The target is the 1,6-anhydro-N-acetylmuramyl-L-alanine amidase AmpD.

Target sequence: MTTPNINNGWLPQAQHRESPHADERPDANDISVLVVHGISLPAGEFGGPYIDDLFMGTLDTSAHPDFAVLEGLRVSAHCLIRRDGELIQYVPFHRRAWHAGRSHYCGRRRCNDFTIGIELEGTDHQPYTNEQYQRLAEVARQLIEYYPGLTRRRIVGHEHIAPVRKTDPGPAFDWQRFHQLLSKKV

Starting nanobody, numbered sequentially along the chain: EVQLVESGGGVVQPGGSLRLSCAASGSIIGVNLIAWYRQAPGKQRELVALISSSGKIYSADSVKGRFTISRVNAKDTVYLQMNSLRPEDTALYYCYMSTQDGGYYDEYWGQGTLVTVSS

Predicted complex (target, then binder):
Amino acid sequence: MTTPNINNGWLPQAQHRESPHADERPDANDISVLVVHGISLPAGEFGGPYIDDLFMGTLDTSAHPDFAVLEGLRVSAHCLIRRDGELIQYVPFHRRAWHAGRSHYCGRRRCNDFTIGIELEGTDHQPYTNEQYQRLAEVARQLIEYYPGLTRRRIVGHEHIAPVRKTDPGPAFDWQRFHQLLSKKV
Amino acid sequence: EVQLVESGGGVVQPGGSLRLSCAASGSIIGVNLIAWYRQAPGKQRELVALISSSGKIYSADSVKGRFTISRVNAKDTVYLQMNSLRPEDTALYYCYMSTQDGGYYDEYWGQGTLVTVSS
């Protein structure tokens, strides 16, 4: 088994764009859950610059009518996987990204503190792409190999840690397909 | 934990005015975003107007020039002044506030106040 080289919390295969929307984890040794998200910005639109702008803190909220509600919002994920499988990393995994909001997992609150957040460009009702499933499985395997607290059973959706409040990645995300890919040998 | 209670809804003729109020159970100083949303029967909830922590104001095109959002921090209260009301303004109006403490944000919704504009 070959463990991928995560370098100071960064994936070597990712494009790196370090976000200011991050801080220190309360316990950097407690990285134990992967949270899968879905995002499109504007809603239902793919390929534009606005997700990157949001996570980098440079979003022009006047650029689209839908962005008014994002004024002053400071959020980030560790990684974004675009529709074609492009992988961007904004936060090194030992640092806290700001992705979960008010959340609970197995009796624990404040899920940003101990989770990794990966955003998939998509919606609740359009199928995610083959490239996205392959990339997510690749990254998840690297994380499970590197972080001993993270296991295949500790991978959930944003909707699962913030039910009612969040719906992503939604019914369009095929969890069975993802887990089948995850269980294959690399 | 912030609770939001709307009031001021009612029945009004077209061209009339109403002022909606949203009372917060705690201080609204330092909230990230304050907004009014509305939901007409059979439609999705839509943003009507907002005011940011920096004081930036947005109004939806459908209400621009007719509705004005404001806040009175000393009263922990947010207002929506609604003028030149039209039948299409009939909806349940919700107060919304968000807060953000570092990496954690919260959203608070009122229960809504009904506005009916009858011809």

All structures and effects on binding described here are a model's predictions, not measurements.

## Mutant 1: position 104

Glutamate in place of Tyr104, in the nanobody's CDR3, is predicted to be advantageous. The tyrosine lies against target Arg110 and Asn112 and hydrogen-bonds to Asp113 and the Arg110 backbone. Glutamate gives up these hydrogen bonds but forms a salt bridge with Arg110, which apparently outweighs the nearby negative charge of Asp113. This mutant becomes the parent.

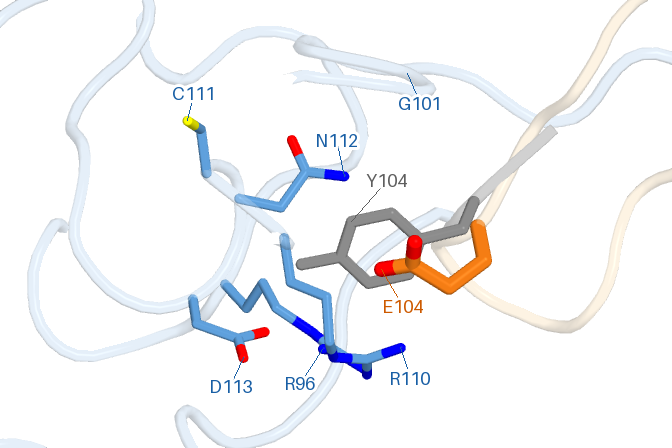
Glutamate (orange) in place of Tyr104 (gray), with target residues including Arg110, Asn112 and Asp113 in blue. The close-ups each come from a single predicted structure, whose polar contacts are dashed; only those that persist from model to model count as bonds in the text.

## Mutant 2: position 58

Phenylalanine in place of Tyr58, in CDR2, is predicted to be neutral. Both rings rest on target Ala68, so the hydroxyl seems to contribute little. The parent is retained.

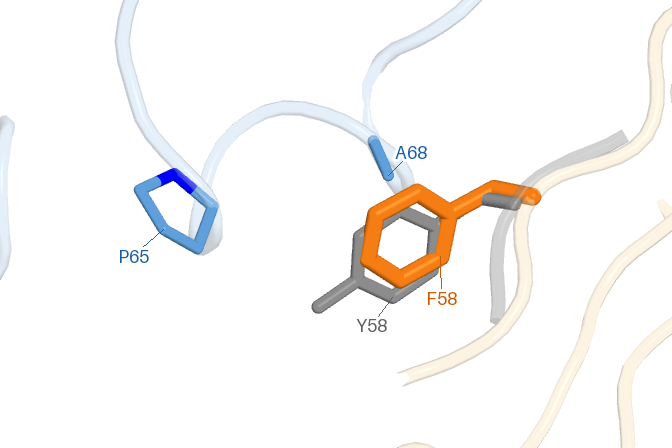
Phenylalanine in place of Tyr58, with target Pro65 and Ala68.

## Mutant 3: position 104

The calculation strongly disfavors lysine in place of Glu104. Lysine still touches target Arg110, but like charges now meet where there was a salt bridge, and the binder's Asp106 loses its pairing with target Arg102. New hydrogen bonds to target Glu71 and Asp23 apparently cannot offset the repulsion, and Glu104 stays.

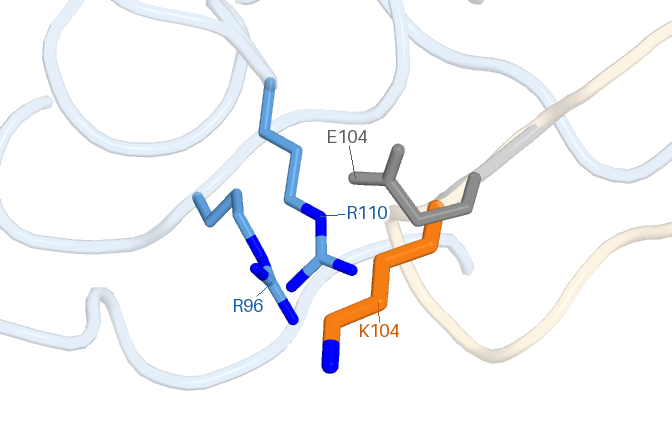
Lysine in place of Glu104, with target Arg96 and Arg110.

## Mutant 4: position 50

Phenylalanine in place of Leu50, in CDR2, is predicted to be severely damaging and is discarded. Leucine touches target Ala68 and Val69, whereas the ring reaches only Ala68. The binder's Glu104 and Glu107 also lose their salt bridges to target Arg110 and Arg165, suggesting that the bulkier side chain disturbs how the whole nanobody sits.

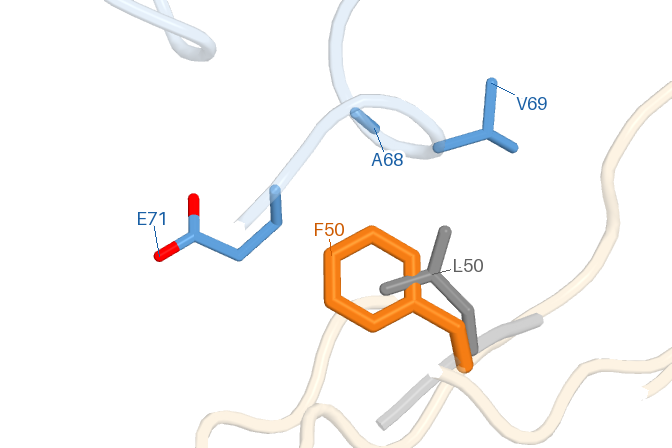
Phenylalanine in place of Leu50, with target Ala68, Val69 and Glu71.

## Mutant 5: position 105

Tryptophan in place of Tyr105, in CDR3, is predicted to be tolerated, with no clear gain. It keeps the contact with target Leu73 and the main-chain hydrogen bond to Arg102, and extends to Val75 and Gly101, while the binder's Ser52 leaves target Glu71. Either aromatic ring seems adequate, and the parent is unchanged.

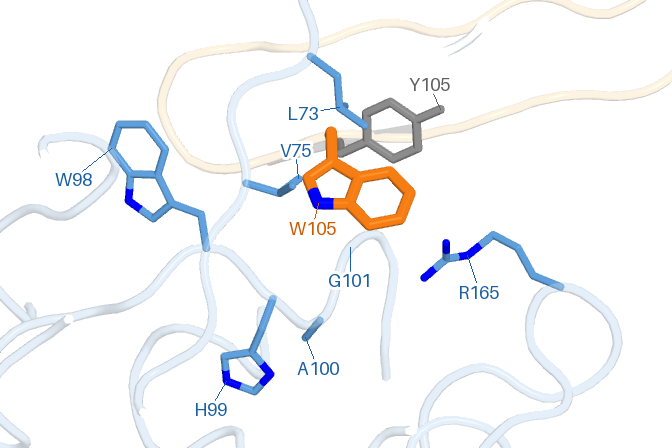
Tryptophan in place of Tyr105, with target residues including Leu73, Val75 and Gly101.

## Mutant 6: position 106

Alanine in place of Asp106, in CDR3, is predicted to be deleterious. Aspartate lies against target Arg102 and forms a salt bridge with it, whereas the short, uncharged alanine only grazes the arginine. The lost charge pair probably explains the result, and Asp106 is kept.

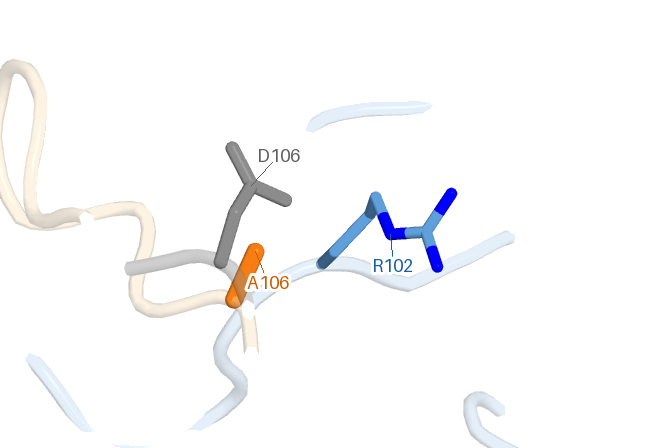
Alanine in place of Asp106, with target Arg102.

## Mutant 7: position 104

Glutamine in place of Glu104 is disfavored by the calculation and is not adopted. The similarly sized amide still lies against target Arg110 but cannot form the salt bridge, although the binder's Gly102 gains a backbone hydrogen bond to target Arg96. With a neutral residue costly and a positive one costlier still, negative charge appears to be what matters here.

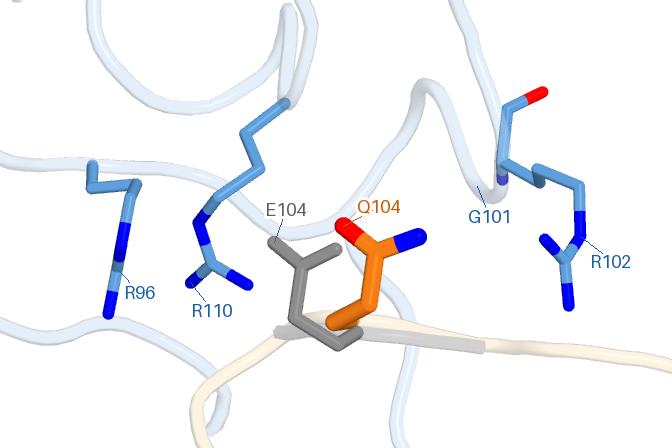
Glutamine in place of Glu104, with target Arg96, Gly101, Arg102 and Arg110.

## Mutant 8: position 58

With tryptophan in place of Tyr58, predicted binding is essentially unchanged. The larger ring still meets target Ala68, although the binder's Leu47 and Leu50 slip off target Val69 and its Ser52 leaves Glu71. The position seems indifferent to which aromatic residue it holds, and tyrosine remains.

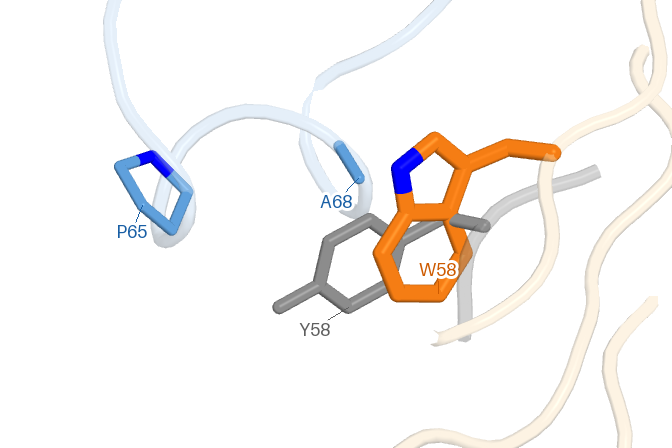
Tryptophan in place of Tyr58, with target Pro65 and Ala68.

## Mutant 9: position 50

Arginine in place of Leu50 is predicted to be highly deleterious and is rejected. The model finds no reliable placement for this mutant, so its contacts cannot be interpreted. A long, charged side chain presumably suits the small nonpolar patch of target Ala68 and Val69 poorly. Together with phenylalanine, it suggests little room for anything larger than leucine.

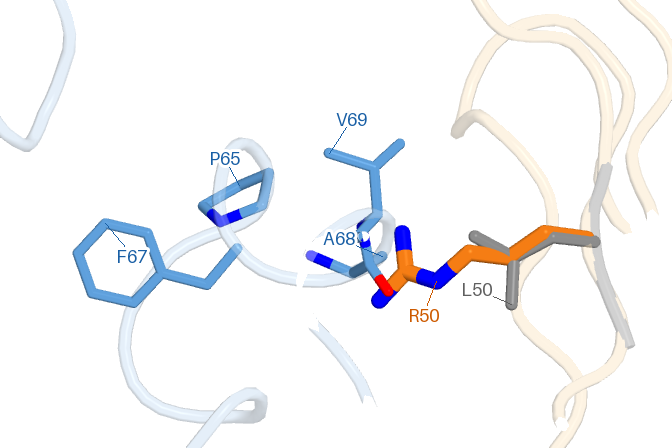
Arginine in place of Leu50, overlaid on the parent's pose, with target Pro65, Phe67, Ala68 and Val69.

## Mutant 10: position 32

The calculation disfavors aspartate in place of Asn32, in CDR1. Asparagine only brushes target Glu71, Gly72 and Leu73, while aspartate forms a salt bridge with Arg74, to which the binder's Gln100 also gains a backbone hydrogen bond. However, the binder's Asp106 no longer lies against target Arg102, and its Glu107 loses the salt bridge to Arg165. The new pairing may come at the expense of CDR3, and Asn32 is retained.

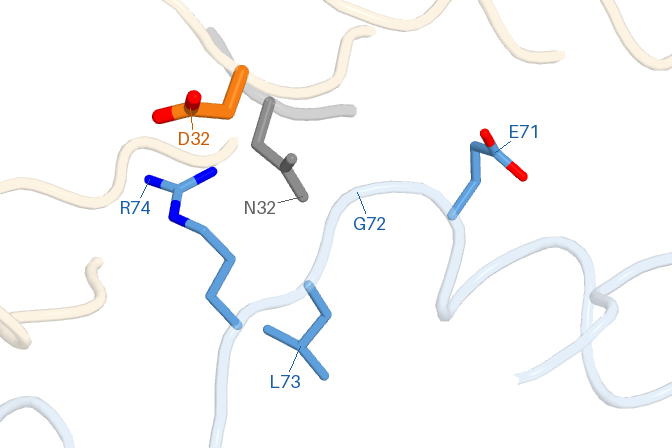
Aspartate in place of Asn32, with target Glu71, Gly72, Leu73 and Arg74.

## Mutant 11: position 56

Glycine in place of Lys56, in CDR2, is predicted to be damaging. Lysine hydrogen-bonds to target Thr61 and lies along Glu71, forming a salt bridge, whereas glycine makes no lasting contact. A new hydrogen bond from the binder's Ser52 to Glu71 seems a poor substitute, and the lysine stays.

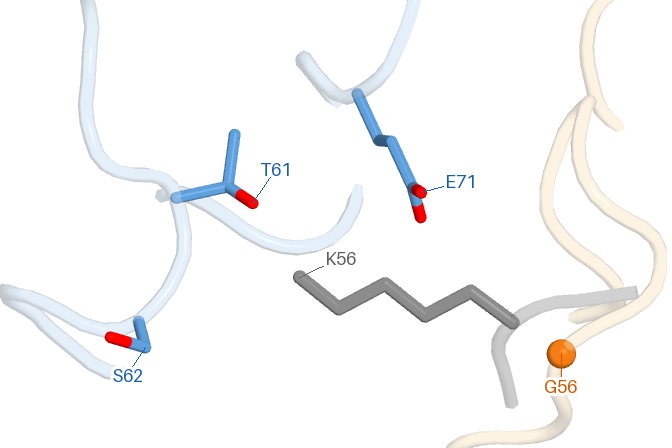
Glycine in place of Lys56, with target Thr61, Ser62 and Glu71.

## Mutant 12: position 103

Proline in place of Gly103, in CDR3, is favored by the calculation. Glycine offers only a backbone hydrogen bond to target Asn112. Proline preserves it and sets its ring against Arg96, Trp98 and Asn112. The added packing, perhaps helped by a stiffer loop, is the likely source of the gain. This mutant, carrying Pro103 and Glu104, becomes the parent.

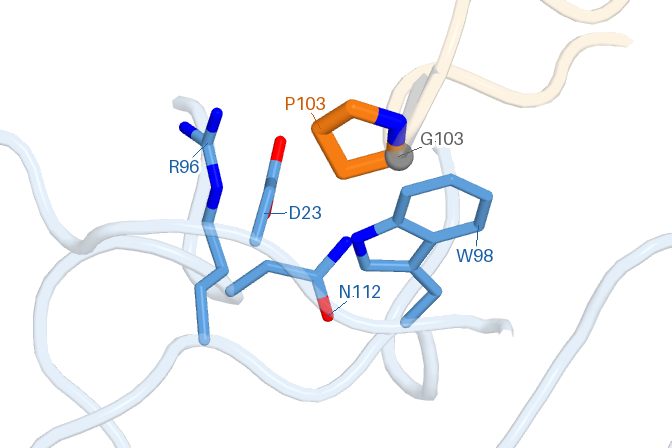
Proline in place of Gly103, with target Asp23, Arg96, Trp98 and Asn112.

## Mutant 13: position 32

Glycine in place of Asn32 is predicted to be neutral and is not carried forward. Only the faint contacts with target Glu71, Gly72 and Leu73 disappear. The earlier penalty for aspartate therefore probably reflects the added charge rather than the loss of asparagine.

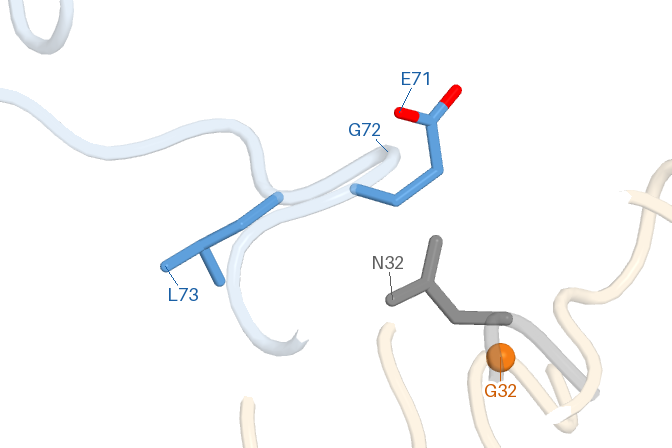
Glycine in place of Asn32, with target Glu71, Gly72 and Leu73.

## Mutant 14: position 33

Arginine in place of Leu33, in CDR1, is predicted to be deleterious. It keeps leucine's contact with target Val69, reaches Leu73 and hydrogen-bonds to the backbone of Val69 and Glu71. The binder's Ser52, Ser53 and Ser54 also gain hydrogen bonds to Glu71, but its Lys56 loses hold of both Thr61 and Glu71. As with glycine at position 56, extra hydrogen bonds seem unable to replace the lysine's interactions, so Leu33 remains.

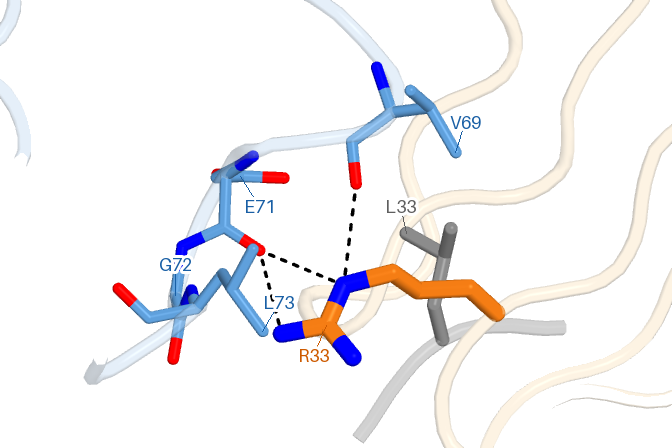
Arginine in place of Leu33, with target Val69, Glu71, Gly72 and Leu73.

## Mutant 15: position 105

Glycine in place of Tyr105 is strongly disfavored by the calculation, and the parent stands. Tyrosine covers target Leu73 and makes a main-chain hydrogen bond to Arg102, whereas the mutant cannot be positioned with confidence. Since tryptophan is tolerated, a large ring probably anchors CDR3, and glycine may both remove that anchor and loosen the loop.

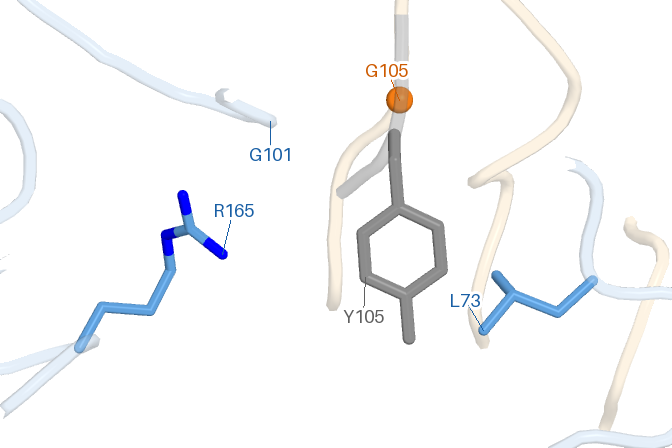
Glycine in place of Tyr105, with target Leu73, Gly101 and Arg165.

## Mutant 16: position 104

Aspartate in place of Glu104 is predicted to be beneficial. The shorter side chain gives up packing against target Arg110 but keeps the salt bridge, and its charge is no longer close to target Asp113. The binder's Asn32 and Glu107 also settle against target Gly72 and Arg165, respectively. Keeping the attraction while easing the repulsion plausibly explains the gain, and the mutation is adopted.

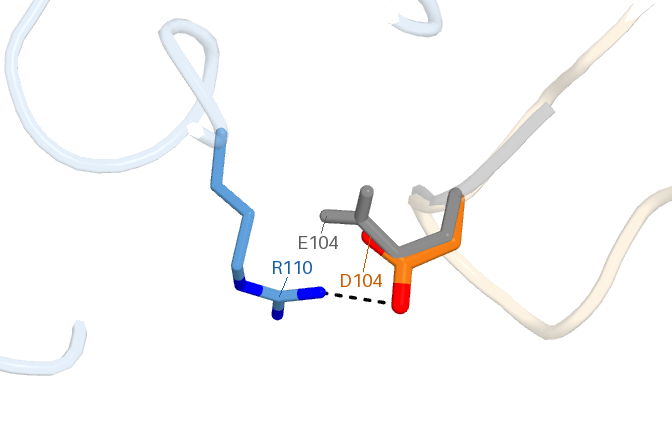
Aspartate in place of Glu104, with target Arg110.

## The resulting design

The best design overall carries proline in place of Gly103 and aspartate in place of Tyr104. The calculation favors it over the starting nanobody by a wide margin and models its interface with confidence.

Final sequence: EVQLVESGGGVVQPGGSLRLSCAASGSIIGVNLIAWYRQAPGKQRELVALISSSGKIYSADSVKGRFTISRVNAKDTVYLQMNSLRPEDTALYYCYMSTQDGPDYDEYWGQGTLVTVSS

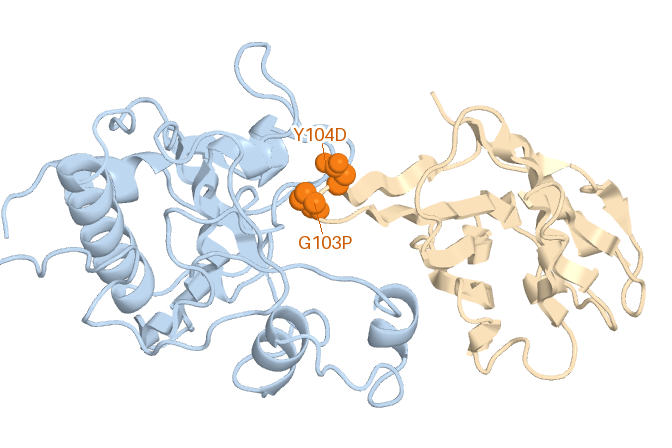
The final complex, with the target in pale blue, the binder in pale orange and the side chains that differ from the start as orange spheres.

The predictions favor an acidic CDR3 facing the target's arginines. Binder position 104 does best with aspartate against Arg110, and Asp106 pairs with Arg102. Glu107 pairs with Arg165, although it is not tested directly. Between and beside these charges, the calculation prefers a large aromatic residue at position 105 over target Leu73, and proline at 103 against Arg96 and Trp98.

Elsewhere, the predictions favor leucines at binder positions 33 and 50, near target Val69 and Ala68, and lysine at 56 for Glu71 and Thr61. Position 58 accepts all three aromatic residues tried, and position 32 accepts asparagine or glycine. They argue against a neutral or positive residue at 104, larger side chains at 50, and stripping the side chain from 56, 105 or 106. They also disfavor aspartate at 32 and arginine at 33, where new polar contacts come with the loss of established salt bridges.